A nanobody against a fungal LYR protein

We start with a nanobody of 112 residues, sitting against a helical surface of its target, the Complex 1 LYR protein domain-containing protein from Agaricomycetes.

The nanobody begins as: EVQLVESGGGLVQAGGSLRLSCVASGIGATLEFMAWYRQPPGNERDWVATIIDDTTNYADSVKGRFTVSRDNAKNTLYLQMNSLEPEDTATYYCWDVEKDIWGQGTLVTVSS

The target, possibly one domain of the protein, is: MVNPPSRQHILHLYGSTLRAAKSFSSYNFRNYFVQRTRENFRNMQAEQDPGKLSHAYNEAVKELAVLRRSAMVNQLYGGWRLAVEEQSEVRERGEN

Folding the sequences together gives this model.
């Protein structure tokens, strides 16, 4: 059985994950991952079952690793994605 | 860069009150996700309280006695400490959890 995470470990994970989410250059990915991160942390704060908390923490650790890789790829190709986002925003403004 | 400076510590008798301040400065300084920790002499840092936006959480040992508040106009986080006990003696730190930045700490000594 994995030891339950300490509150400091949970807070540090949340801060690290927020930092990774905010590093996306794509507005849509950045906004999505920031909101997802906040929701996951609120759920962990409300969880009173140590087993469920430990599971949620371990899953969030795995997700941080994936998020960091995804953010790095997004920064590498972010120029193309920014151009697409700008085109979409212009179309929306032009559709009165 | 963001810097955090704690103040307001000192010597107080048991049952007394203190208000600690944590002033944030620098580009990008916010107080959206902050925590208070304390380090008793010879021990590890212990969690005291967390504030996320407007939601606060407290360690059981301080609930009802300590209150976290924030003044965004002054970029200042506060810890109001009432009914202080000798076991509250510690160096108190504020922590910007998102940026992973700690202050230098302010010493609180509670005498019996």
């Amino acid at each position: 059985m994995v030891n339950p995470p300490s509150r400091q470990h949970i807070l540090h994970l949340y801060g690290s994950t927020l930092r990774a989410a905010k590093s996306f250059s794509s507005y849509n990915f950045r906004n999505y991952f920031v909101q997802r991160t906040r929701e996951n942390f609120r759920n962990m704060q409300a969880e009173q079952d140590p087993g469920k908390l430990s599971h949620a923490y371990n899953e969030a650790v795995k997700e941080l690793a994936v998020l960091r890789r995804s953010a790095m790829v997004n920064q590498l190709y972010g120029g193309w994605r920014l151009a697409v986002e700008e085109q979409s925003e212009v179309r929306e403004r032009g559709e009165n | 860069e963001v810097q955090l400076v704690e103040s307001g510590g000192g010597l107080v008798q048991a049952g007394g009150s203190l208000r600690l301040s944590c002033v944030a400065s620098g580009i990008g300084a916010t107080l959206e996700f902050m925590a208070w920790y304390r380090q008793p002499p010879g021990n590890e840092r212990d969690w005291v309280a967390t504030i996320i936006d407007d939601t606060t959480n407290y360690a059981d040992s301080v609930k009802g006695r300590f209150t976290v508040s924030r003044d965004n106009a002054k970029n200042t986080l506060y810890l109001q400490m009432n009914s202080l006990e000798p076991e509250d003696t510690a160096t108190y730190y504020c922590w910007d959890v998102e940026k992973d930045i700690w202050g230098q700490g302010t010493l609180v000594t509670v005498s019996s």

Every structure here is computed, and every effect on binding is a judgment of that modelled interface, not a measurement. Numbering runs sequentially along each chain and follows no antibody scheme.

The binder's F33, in CDR1, rests on the target's L11, Y14 and L18, and I52, in CDR2, touches target F41. In CDR3, W95 covers target Q8, L11 and H12, while V97 meets L11. Binder E98 forms a salt bridge with target K22, and binder D100 hydrogen-bonds to target H12. From the framework, Y37 and W47 lean on target Q8 and R7, respectively. Each step edits the best design so far, which we call the template.

We begin with T55G, after which the binder is predicted to hold the target about as tightly as the template does. Neither threonine nor glycine keeps a steady contact at this CDR2 position. Binder I52 picks up a contact with target Y14, to no evident benefit, and we keep T55.

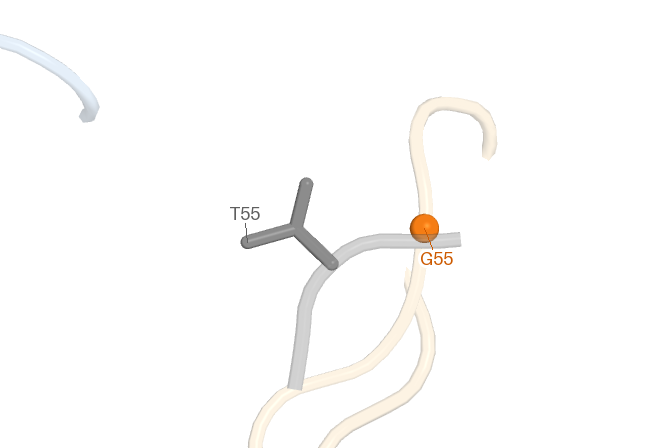
T55G has no target residue near enough to draw; in these close-ups, old side chains are gray, new ones orange and target residues blue. Only one of the repeated predictions is pictured each time, with dashes for its possible hydrogen bonds; the description keeps to bonds found in a majority of the models.

Together, N57L and D100H make predicted binding weaker. Binder N57 only grazes target Q45, whereas D100 has its hydrogen bond to target H12. Disturbing that bond is a plausible cause, but the variant cannot be placed reliably, and we cannot separate the edits.

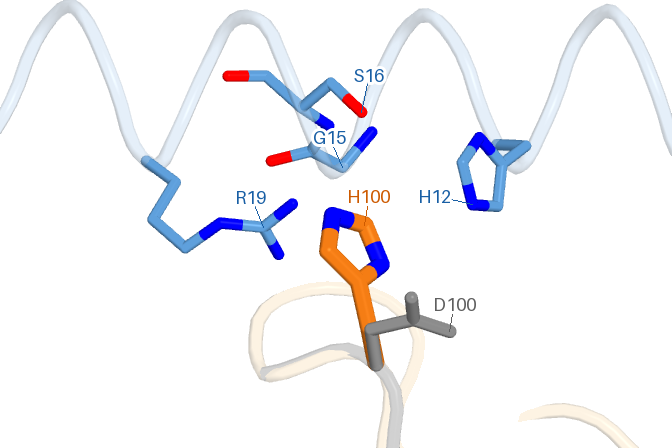
D100H, laid onto the template's pose, with target H12, G15, S16 and R19.

Should the binder carry E32D and I52R, its affinity is expected to fall. In the template, E32 brushes target R38 and I52 lies against target F41. The variant has no dependable pose, though we might suspect that an arginine near R38 brings like charges too close.

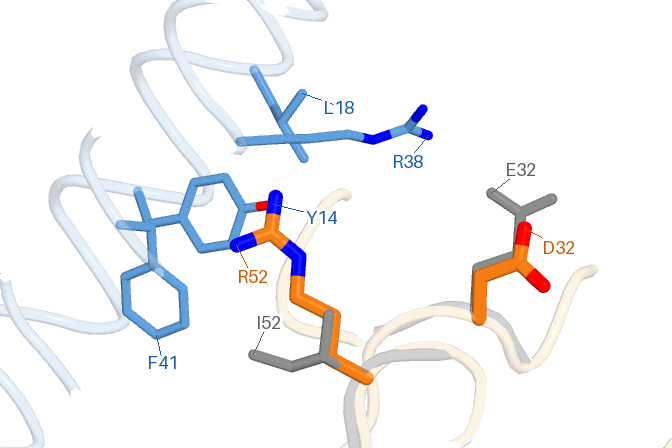
I52R and E32D, laid onto the template's pose, with target Y14, L18, R38 and F41.

What D100T does, basically, is reduce predicted binding. The new contacts are uncertain. Threonine can make hydrogen bonds, but it is uncharged and branches close to the backbone, so it may not reach target H12 as aspartate does.

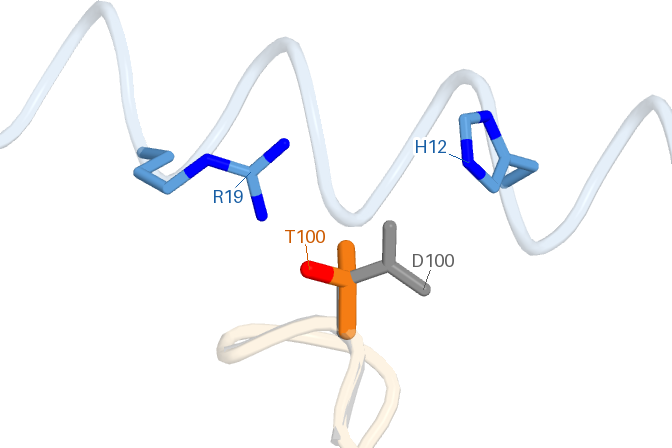
D100T, laid onto the template's pose, with target H12 and R19.

The E98D variant is predicted to be less able to bind. Binder E98 lies along target L18 and K22, pairs with the charge of K22, and has a backbone hydrogen bond with target R19. Aspartate keeps the charge but is one carbon shorter, so reach probably matters, although we have no trustworthy pose to check.

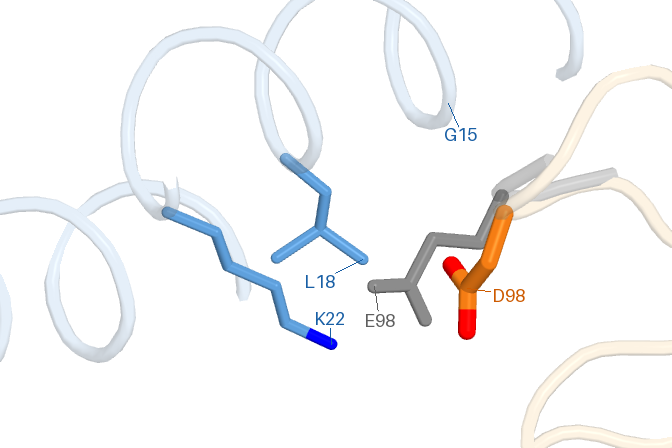
E98D, laid onto the template's pose, with target G15, L18 and K22.

After D100Q, the modelled binder holds on about as tightly as the template. Like aspartate, glutamine hydrogen-bonds to target H12, and it also bonds to that residue's backbone and rests against it. This suggests that a suitable polar group can stand in for the negative charge. With no clear gain, the starting design remains our template.

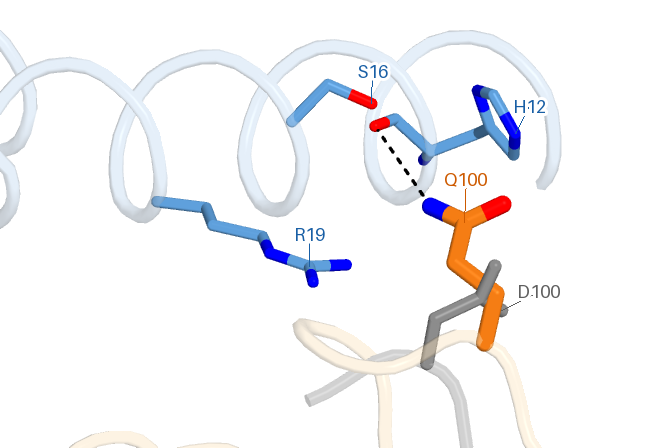
D100Q with target H12, S16 and R19.

I52E makes predicted binding stronger. The binder trades isoleucine's contact with target F41 for a glutamate that lies against target Y14 and hydrogen-bonds to it. Tyrosine offers both a ring to rest on and a hydroxyl to bond with, and glutamate seems to use both. We carry E52 forward.

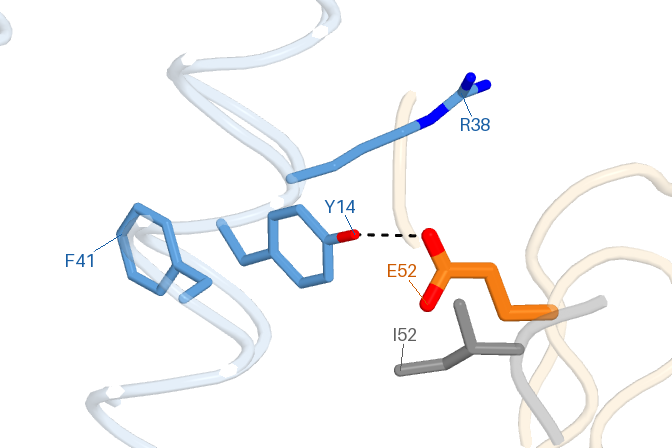
I52E with target Y14, R38 and F41.

Should the binder also carry D53E, its affinity is expected to rise. Aspartate at this CDR2 position hardly reaches target R38, while glutamate forms a salt bridge with it. The charge is unchanged, so the extra carbon probably closes the gap. E53 joins the template.

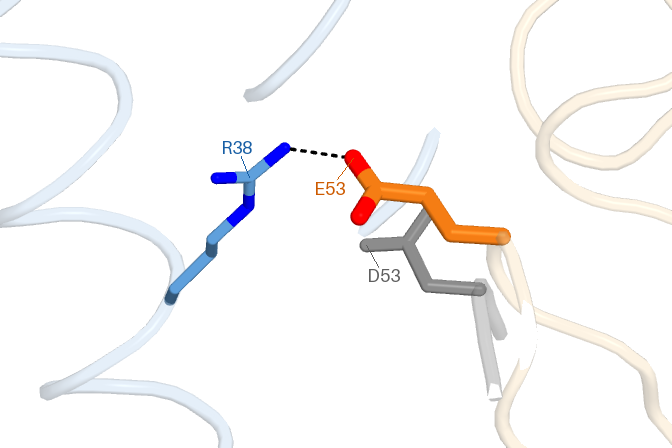
D53E with target R38.

What the reversal E52I does is reduce predicted binding sharply. The hydrogen bond to target Y14 disappears, and isoleucine only skims the tyrosine. Even with binder E53 in place, the polar contact at position 52 appears to matter, so E52 stays.

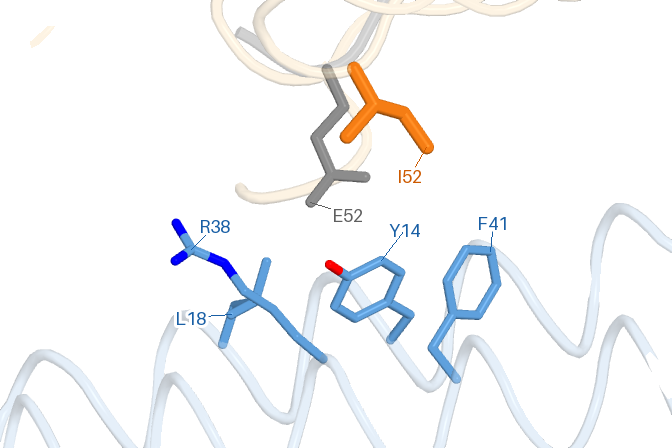
E52I with target Y14, L18, R38 and F41.

The variant with V97L and E98Q is predicted to be far less able to bind. Leucine sits on target L11 just as valine does. Glutamine still lies along target L18 and K22, but loses the template's contact with target R19, and the salt bridge to K22 becomes a hydrogen bond. The lost charge is the natural suspect, though this pair alone cannot establish that.

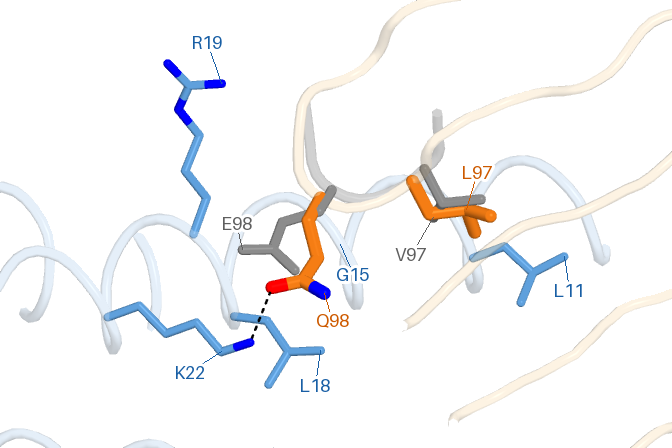
E98Q and V97L with target L11, G15, L18, R19 and K22.

After E32D, the binder's computed grip is about the same as the template's. By now, binder E32 forms a salt bridge with target K22, which the shorter aspartate scarcely reaches. That bridge therefore looks dispensable, perhaps because binder E98 also pairs with K22. This also points toward I52R as the trouble in the earlier pair, although the template has since changed. We keep E32.

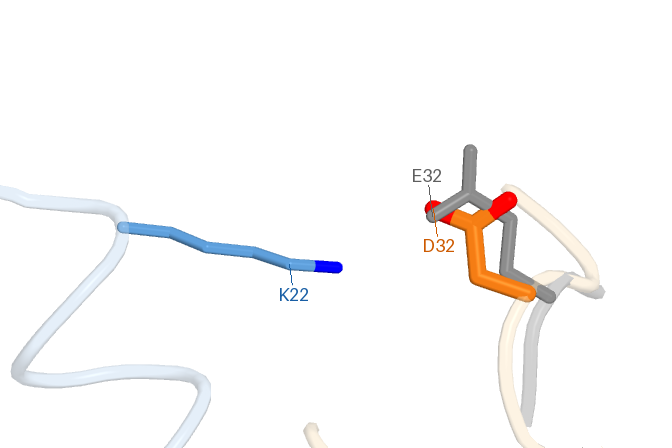
E32D with target K22.

What D100R does is cut predicted binding severely. The template's aspartate touches target H12 and hydrogen-bonds to it, while the arginine variant finds no convincing placement. A long, positive side chain may fit poorly on a helix that already carries target R19 and K22.

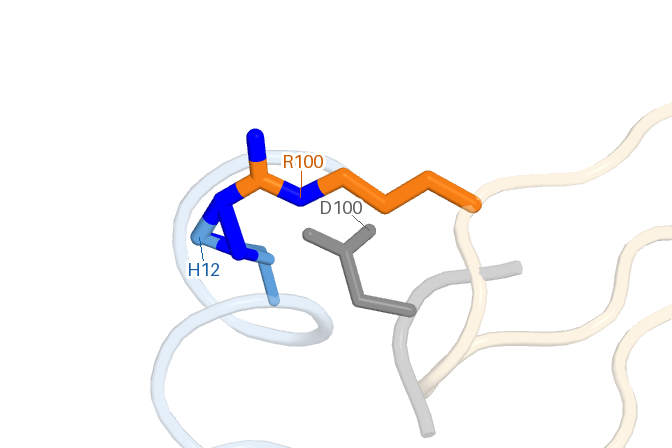
D100R, laid onto the template's pose, with target H12.

The F33I variant is expected to be less able to bind. Phenylalanine spans target L11, Y14 and L18, whereas isoleucine keeps Y14 and L18 but loses L11. Both are hydrophobic, so it is probably the breadth of the ring that suits this patch.

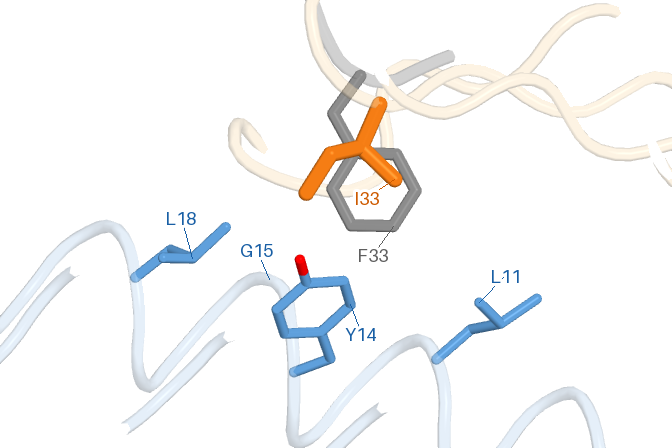
F33I with target L11, Y14, G15 and L18.

After E98W, the binder is predicted to hold on far more loosely than the template. Glutamate fits along target L18, R19 and K22, with its salt bridge to K22. Tryptophan is bulky and cannot form that bridge. Either could be responsible, and the pose is too uncertain to tell us which.

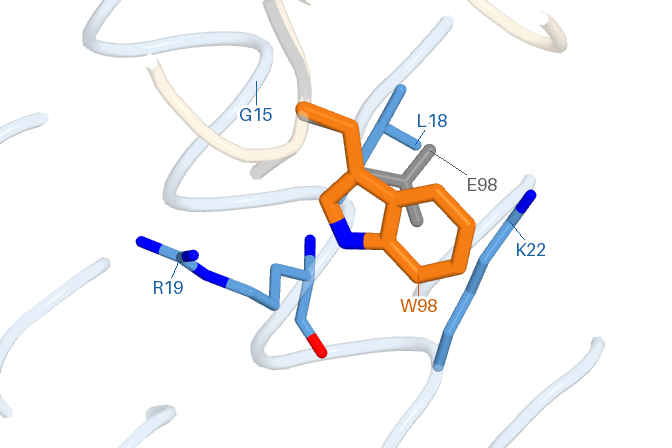
E98W, laid onto the template's pose, with target G15, L18, R19 and K22.

V97L and K99L together make computed binding stronger. Binder position 97 stays on target L11, and position 99 only grazes target R19 before and after. Elsewhere, binder F33 gains a contact with target G15. The contacts at the edited positions do not explain the gain, though removing a lysine near R19 might ease repulsion. Both edits enter the template.

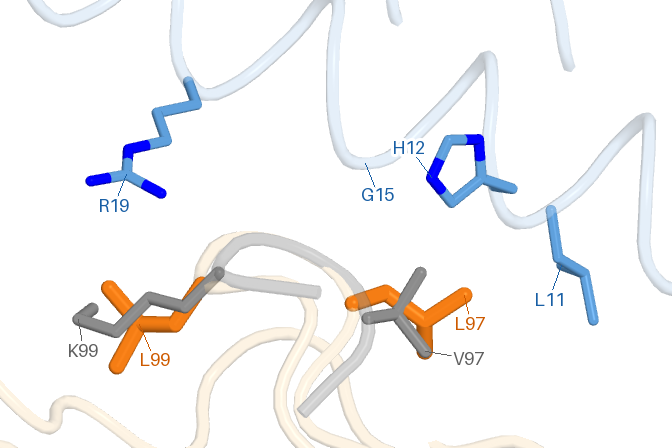
V97L and K99L with target L11, H12, G15 and R19.

Should the binder now take L97V, its affinity is expected to hold steady. Either side chain rests on target L11, and with valine, binder E98 and D100 settle against target R19 and H12, respectively. Since undoing V97L changes little, K99L probably accounts for the preceding gain, and E98Q looks more likely to explain the earlier loss. The template keeps L97.

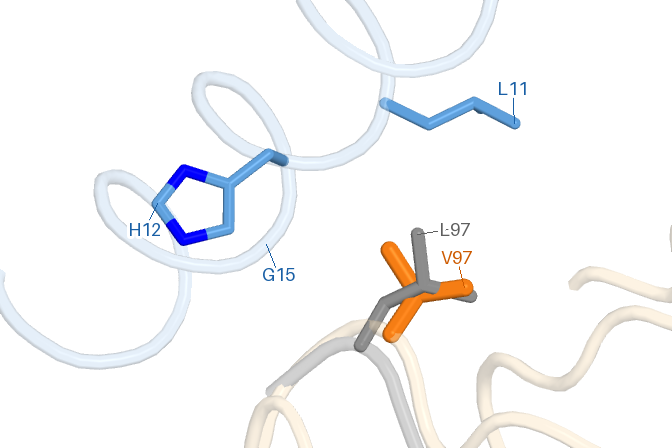
L97V with target L11, H12 and G15.

That leaves our best design, carrying I52E, D53E, V97L and K99L. It is predicted to bind far better than the start, with moderate confidence in the modelled interface.

Its sequence is: EVQLVESGGGLVQAGGSLRLSCVASGIGATLEFMAWYRQPPGNERDWVATIEEDTTNYADSVKGRFTVSRDNAKNTLYLQMNSLEPEDTATYYCWDLELDIWGQGTLVTVSS

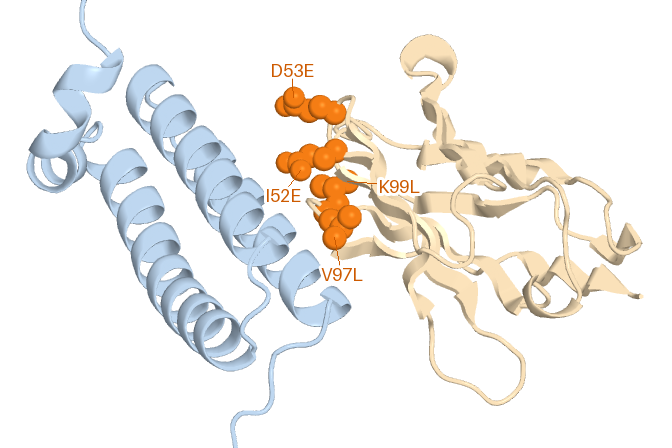
The whole final complex, with the target pale blue, the binder pale orange and the side chains that differ from the start as orange spheres.

So what does this target want from a binder? The predictions favor a hydrophobic center bordered by well-placed acidic side chains. In the center, binder F33 spreads its ring across target L11, Y14, G15 and L18, and either valine or leucine serves at binder position 97. The binder's Y37, W47, W95 and W102 also touch the target, but no edit tests them.

Around that center, the predictions favor glutamate at binder positions 52, 53 and 98, facing target Y14, R38 and K22, respectively. Binder position 100 suits aspartate or glutamine, hydrogen-bonded to target H12, and leucine seems preferable to lysine at binder position 99. The edits tried alone at binder positions 32 and 55 matter little.

The predictions argue against shortening or neutralizing binder E98, putting isoleucine at 33 or 52, and putting threonine or arginine at 100. Histidine at 100 and arginine at 52 are also suspect, though each appears only alongside another edit.